# Refining a minibinder against a DUF3221 domain-containing protein

The starting design is a helical minibinder of 71 residues that rests its first and fourth helices against strands and loops of its target, a DUF3221 domain-containing protein. Nothing here is measured experimentally; all structures and binding outcomes are computational predictions.

Target sequence: MKKIFYLFILLLALSACSESVNVKDIYVVTKKAESNQNTLNIEVVTAEKYTESMLNSIIIDISSQYDLKKVNGIRYSFFDMENDVSYANAIIAFSETGQFATGAKKKNIAEIIIKE

Starting design: NNSPREFFRRIGRGPKERILDAIREAGDDEDAVVAVIKQIVREDPNLNVDLSEEDYHLIARAFKVYYKSQQ

The two are predicted to dock like this:
Amino acid sequence: MKKIFYLFILLLALSACSESVNVKDIYVVTKKAESNQNTLNIEVVTAEKYTESMLNSIIIDISSQYDLKKVNGIRYSFFDMENDVSYANAIIAFSETGQFATGAKKKNIAEIIIKE
Amino acid sequence: NNSPREFFRRIGRGPKERILDAIREAGDDEDAVVAVIKQIVREDPNLNVDLSEEDYHLIARAFKVYYKSQQ
């Protein structure tokens, strides 16, 4: 009974893994521009229009590549390959200065807006 | 400005298909895809893009991301 249940759980995990995507395989950073108060404006092209959960994973992956002692915050714009208007925007602040510069309400939490 | 995004917006369906074909044939050889993108830019002065070596690699990676999403 327990071994069969464990094997069944393992099979479900394999199915879930087939839907898992390495975050680095679903986006490309296409522009990085410095802005006031040591903030960045970053443009990202994604494989498709993603929801908040996946965009948050992308934001964490990109943000982790920066020295958060030097970067106060980041403004993200997300694009698919087919459109010149972003389908989502986000802000994340790493300091109080970053909160003032970006308008973020909290530190170290991405605030994501999906457009219609 | 002549960012990678400007390339995506200006490129037509034909050259896009050439890049996707190159990805399909190249496997993991990013430089082969970059070579095709450079040839497309040389052949079409109306694209009016000024791309760095890094930009060409970003474009190739973006198309590979798109190709994977299409299966």

Binder residues Phe8, Phe63 and Tyr66 gather around target Met81, while Val65 lies against target Asp25, Ile26 and Ala47. Around these contacts, the binder's Arg5, Arg9, Lys16 and Lys68 form salt bridges with target Glu43, Asp84, Glu82 and Asp25, respectively.

Each design is made from, and compared with, the best one so far, called the baseline. Residues belong to the binder unless marked as the target's.

## Design 1

The first mutation puts tyrosine in place of Arg61, a helix 4 residue that only grazes target Val28. The design ranks lower. It has no reliable bound structure, and so faint an original contact does little to explain the loss.

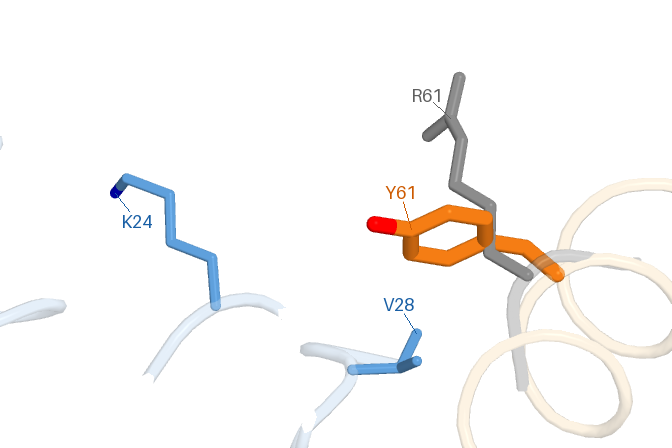
Tyrosine (orange) in place of Arg61 (gray), with target Lys24 and Val28 (blue). These views use one predicted model apiece and draw its polar contacts as dashes; some don't hold up in repeat predictions, and the text doesn't count them.

## Design 2

Tyrosine goes in place of Arg5, which pairs with target Glu43 and leans on target Phe79, and histidine in place of Lys16, the helix 2 partner of target Glu82. Predicted affinity is lower, and the binder's placement becomes uncertain. Removing two positive charges facing an acidic surface may be the cause.

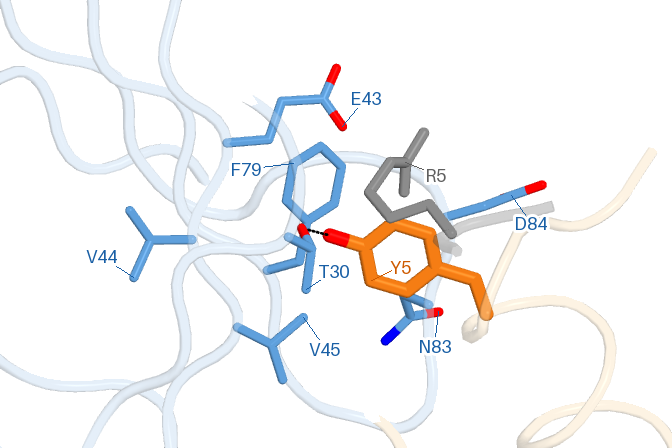
Tyrosine in place of Arg5, near target Glu43, Phe79 and Asp84.

## Design 3

This design has lysine in place of Arg5, beside target Glu43 and Phe79, and asparagine in place of Phe63, which touches target Met81. Computed binding is essentially unchanged, and the baseline stays.

Lys5 meets target Val45 and Phe79 without the salt bridge, and Asn63 hardly reaches target Met81. New contacts, including a hydrogen bond from Tyr66 to target Glu82, may offset these losses.

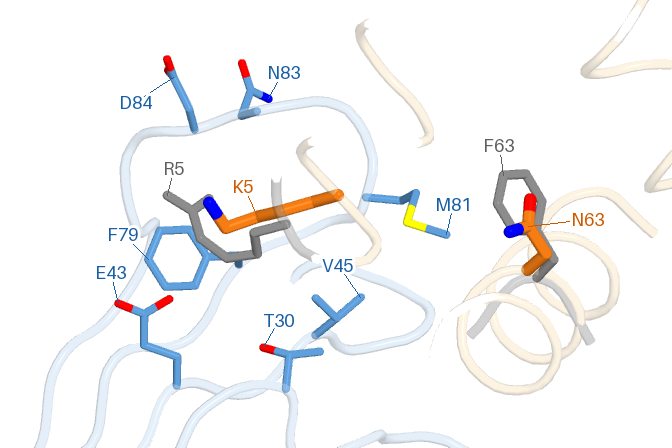
Lysine in place of Arg5 and asparagine in place of Phe63, with target Val45, Phe79 and Met81.

## Design 4

Tyrosine in place of Arg5, the partner of target Glu43, now accompanies isoleucine in place of Tyr66, a neighbor of target Met81. The predicted effect is negative, and no dependable complex emerges. With both interface helices altered, neither mutation can be singled out.

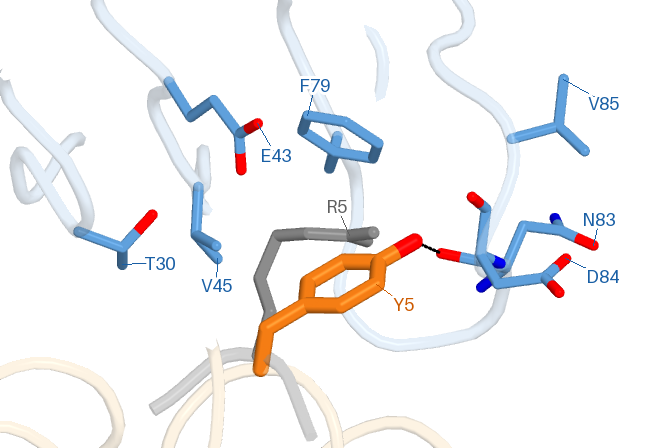
Tyrosine in place of Arg5, among target Glu43, Val45 and Phe79.

## Design 5

Alanine stands in place of Pro4, which rests on target Thr30, and leucine in place of Lys16, which pairs with target Glu82. Predicted binding is weaker, with no settled arrangement of the two chains. The loss of proline's rigid ring or of lysine's charge could contribute.

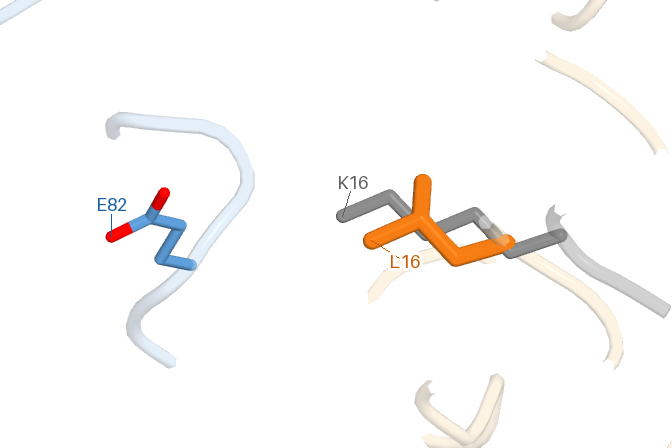
Leucine in place of Lys16, with target Glu82.

## Design 6

The single mutation is isoleucine in place of Leu58, a helix 4 residue that just brushes target Val28 and Val29. The design ranks far higher and becomes the baseline.

Ile58 sits against target Thr30, and Arg5 gains a hydrogen bond to the backbone of target Asp84. Leucine and isoleucine are nonpolar isomers, so shape is the likely explanation: branching closer to the backbone may seat the binder better.

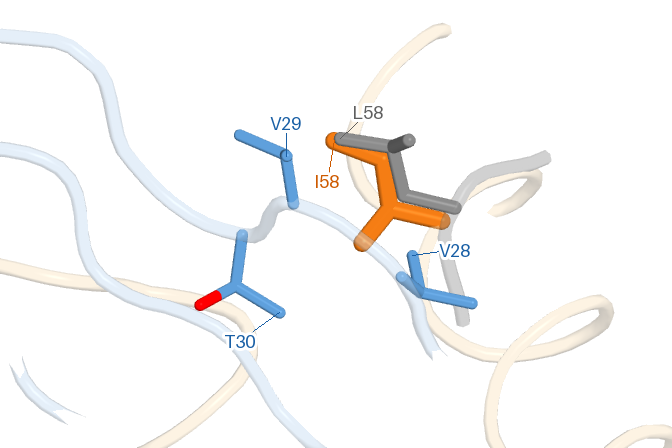
Isoleucine in place of Leu58, beside target Val28, Val29 and Thr30.

## Design 7

Here aspartate is in place of Asn1, which lightly touches target Lys31, and histidine in place of Lys16, the partner of target Glu82. Computed binding goes down.

Asp1 remains marginal, His16 forms no salt bridge, and Pro4 leaves target Thr30. Shorter than lysine and mostly neutral, histidine is probably a poor substitute, although the mutation is not isolated.

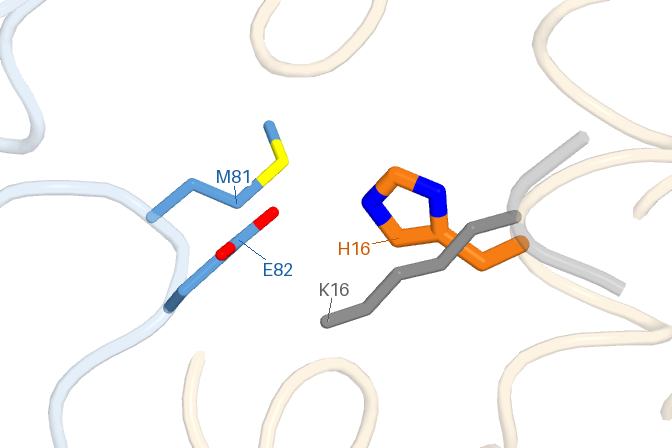
Histidine in place of Lys16, near target Met81 and Glu82.

## Design 8

Histidine appears in place of both Arg5, which now bridges target Glu43 and Asp84, and Ile58, which contacts target Thr30. Predicted affinity is far lower, and the binder cannot be placed reliably. Disturbing contacts on both helices at once may be more than the interface can absorb.

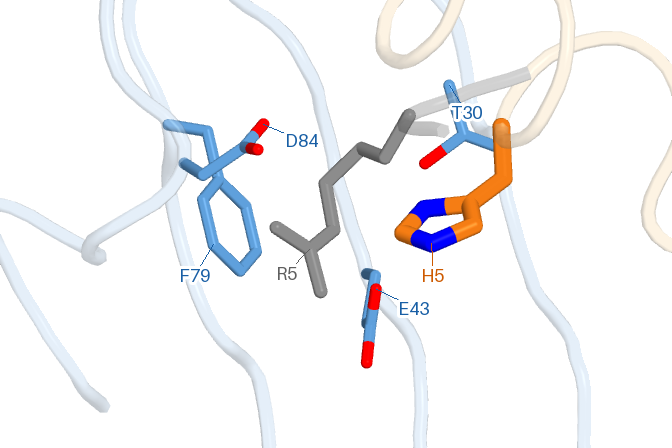
Histidine in place of Arg5, with target Glu43, Phe79 and Asp84.

## Design 9

Leucine goes in place of Asn2, which hydrogen-bonds to target Thr30 and Glu43, and glutamate in place of Ile58, also against target Thr30. The design ranks about level with the baseline and is not adopted.

Leu2 makes no lasting contact, Glu58 only skims target Thr30, and Lys16 loses its salt bridge. New packing, including Ala62 against target Met81, may compensate. In this combination, position 58 apparently need not be nonpolar.

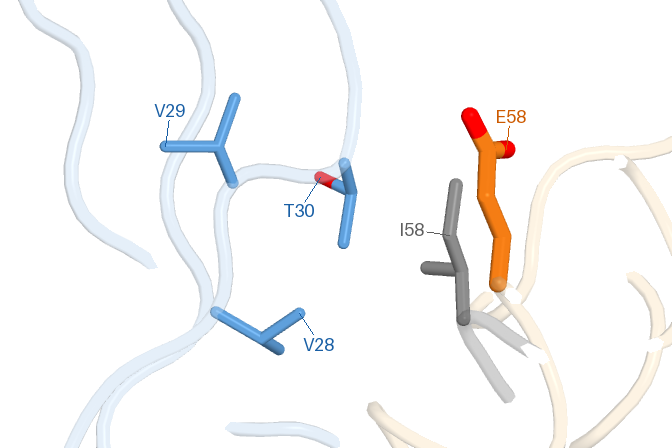
Glutamate in place of Ile58, beside target Val28, Val29 and Thr30.

## Design 10

Helix 4 receives alanine in place of Arg61, at the fringe of target Val28, and serine in place of Val65, which nestles among target Asp25, Ile26, Tyr27 and Ala47. Computed binding goes down sharply, leaving no trustworthy complex. Small, polar serine probably cannot fill valine's space, though losing Arg61 may also matter, as in design 1.

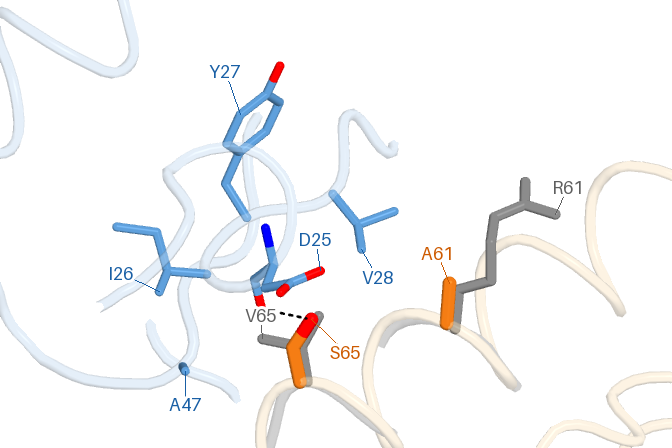
Serine in place of Val65 and alanine in place of Arg61, with target Ile26, Tyr27, Val28 and Ala47.

## Design 11

Glutamine in place of Arg5 is the only mutation, at a residue that touches target Phe79 and pairs with target Glu43 and Asp84. This design ranks lower.

Gln5 keeps the contact with target Phe79 and hydrogen-bonds to target Thr30, which Pro4 no longer touches. A neutral amide cannot form salt bridges, and on this baseline the new bond seems not to repay their loss.

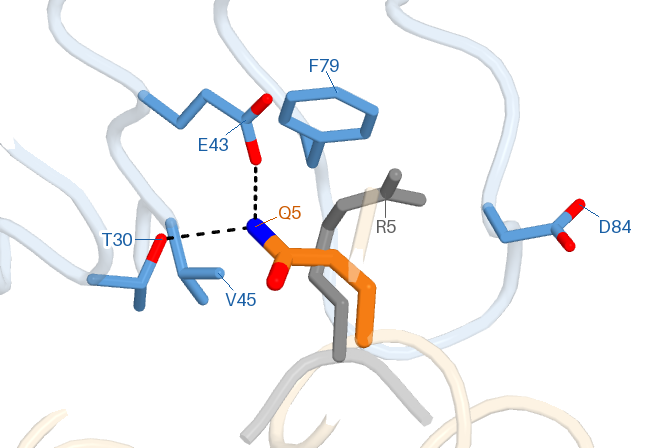
Glutamine in place of Arg5, with target Thr30, Glu43, Phe79 and Asp84.

## Design 12

Two rings change, with histidine in place of Phe8 and tyrosine in place of Phe63. Both phenylalanines touch target Met81, and Phe8 also reaches target Val45. Predicted binding is stronger, and both mutations join the baseline.

The new rings stay on target Met81, now joined by Pro4 and Ala62, and His8 hydrogen-bonds to target Glu82. That bond and the fuller enclosure of the methionine plausibly outweigh the lost contacts, which include the Lys16 salt bridge. Each mutation's share is unknown.

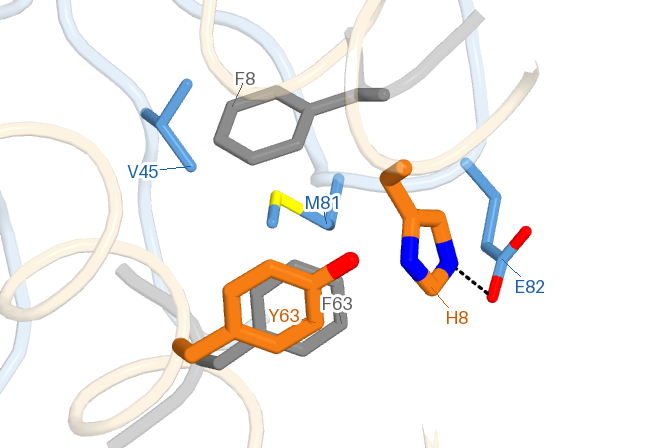
Histidine in place of Phe8 and tyrosine in place of Phe63, with target Val45, Met81 and Glu82.

## Design 13

Glutamine in place of Arg5 is combined with valine in place of Ile40. Arg5 at this stage bridges target Glu43 and Asp84 and lies along target Val45, Phe79 and Met81, while Ile40, in helix 3, has no persistent target contact. Predicted affinity is higher, making this the baseline.

Gln5 lies against target Phe79, Met81, Asn83 and Asp84, and Val40 stays off the interface. The contrast with design 11 suggests that context matters: the new rings may accommodate glutamine, or Val40 may help indirectly.

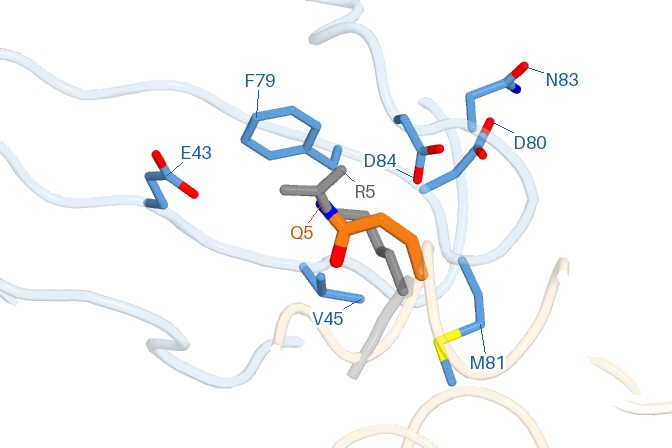
Glutamine in place of Arg5, with target Phe79, Met81, Asn83 and Asp84.

## Design 14

This design carries glutamine in place of His8, which engages target Met81 and Glu82, and arginine in place of Ser69, which rests on target Ala47. The predicted effect is strongly negative, and the bound geometry is unresolved. Glutamine may miss the ring's packing, and arginine may be too bulky for its site.

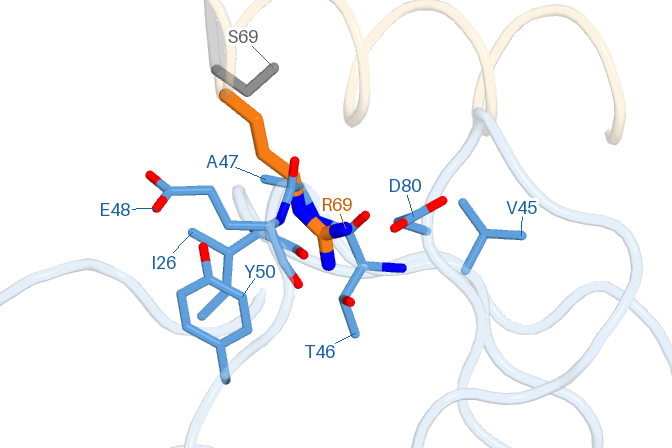
Arginine in place of Ser69, laid onto the earlier design's pose, near target Ile26, Ala47 and Glu48.

## Design 15

Methionine goes in place of His8, the ring that touches target Met81 and hydrogen-bonds to target Glu82. Predicted binding is much weaker.

Met8 retains the packing but not the hydrogen bond. Helix 1 contacts also shift, with Pro4 and Gln5 both leaving target Met81. Histidine's combination of a flat ring and a polar nitrogen probably helps hold this helix in position.

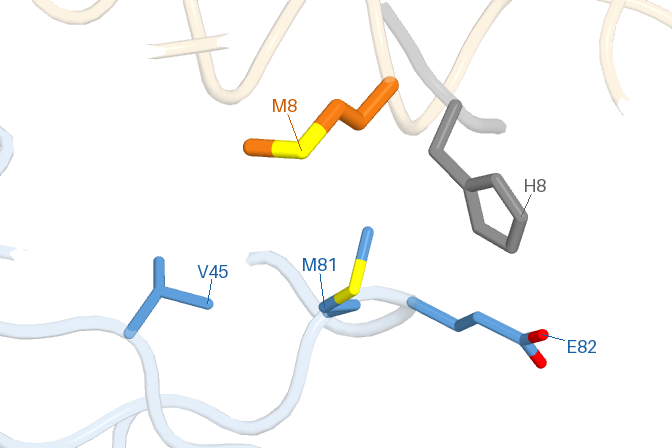
Methionine in place of His8, with target Val45, Met81 and Glu82.

## Design 16

Leucine in place of Arg9 comes with aspartate in place of Tyr66. Arg9 pairs with target Asp84, and Tyr66 touches target Met81 while hydrogen-bonding to target Glu82. The design ranks far lower and yields no credible placement. A likely reason is that it sheds a ring and a salt bridge while adding negative charge beside an acidic loop.

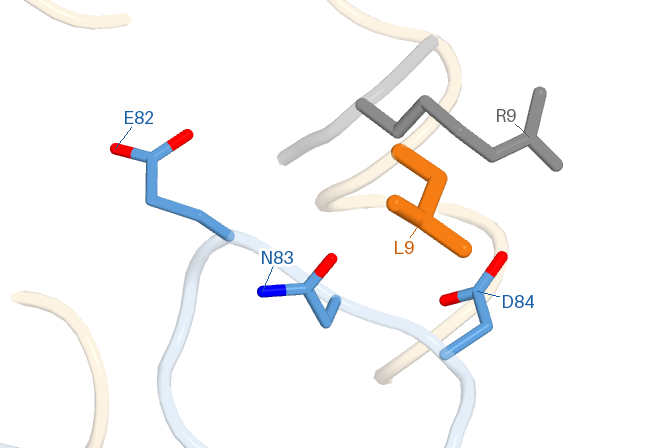
Leucine in place of Arg9, laid onto the earlier design's pose, near target Glu82, Asn83 and Asp84.

## Design 17

The mutation is tyrosine in place of Ser69, next to target Ala47. Computed binding goes down. Tyr69 nevertheless reaches target Ile26 as well as Ala47, and Val65 gains target Val28. These added contacts do not explain the decline, though accommodating a large ring may carry a cost.

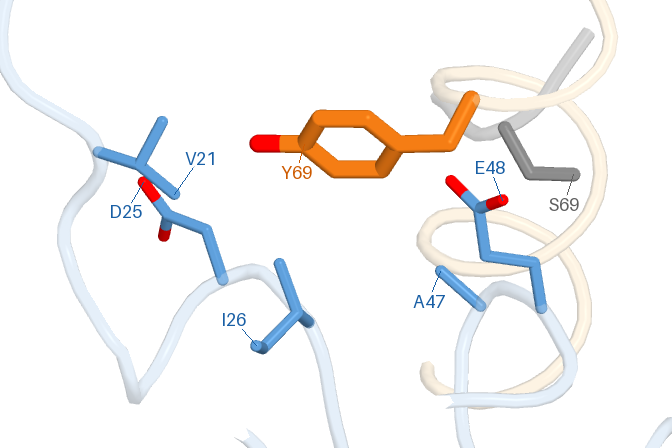
Tyrosine in place of Ser69, near target Ile26, Ala47 and Glu48.

## Design 18

Glycine in place of Ser69 removes the side chain that meets target Ala47. Predicted affinity is far lower, with no well-defined complex. Glycine tends to destabilize helices, so it may loosen the end of helix 4 as well as give up the contact.

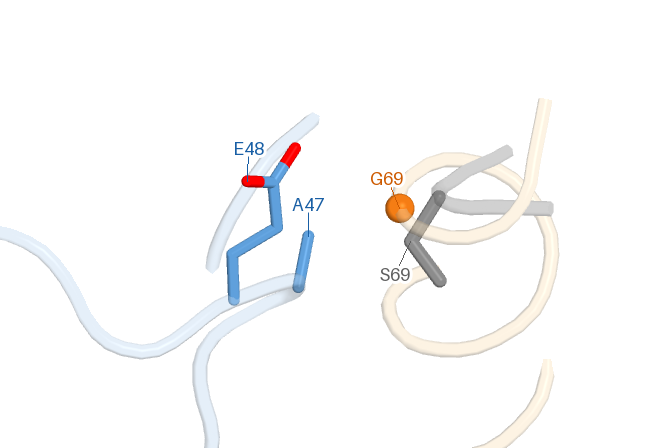
Glycine in place of Ser69, laid onto the earlier design's pose, near target Ala47 and Glu48.

## The resulting binder

Design 13 is the best overall. It carries Gln5, His8, Val40, Ile58 and Tyr63, ranks far higher than the start, and has a confidently predicted interface.

Final design: NNSPQEFHRRIGRGPKERILDAIREAGDDEDAVVAVIKQVVREDPNLNVDLSEEDYHIIARAYKVYYKSQQ

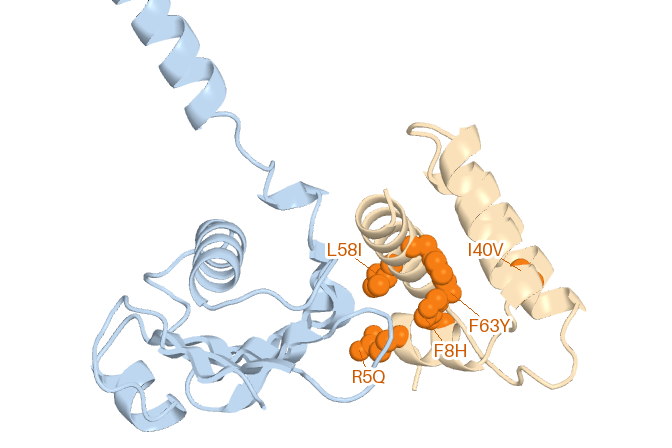
The final complex, with the target pale blue, the binder pale orange and side chains that differ from the start as orange spheres.

## What this target wants from a binder

The predictions favor enclosing target Met81, here with Pro4, Gln5, His8, Ala62, Tyr63 and Tyr66. Rings with polar groups suit positions 8 and 66, where they can also hydrogen-bond to target Glu82. Position 5 depends on its surroundings, with glutamine favored only in the company of His8, Tyr63 and Val40.

Along helix 4, the favored arrangement has isoleucine at 58 against target Thr30, arginine at 61 over target Val28, a compact nonpolar valine at 65 among target Ile26, Tyr27 and Ala47, and a small serine at 69. Positive side chains at 9 and 68 complement target Asp84 and Asp25.

The predictions discourage methionine at 8, tyrosine at 61, and glycine or tyrosine at 69. On the weaker evidence of paired mutations, they also discourage aromatic rings at 5, serine at 65 and removal of the ring at 66.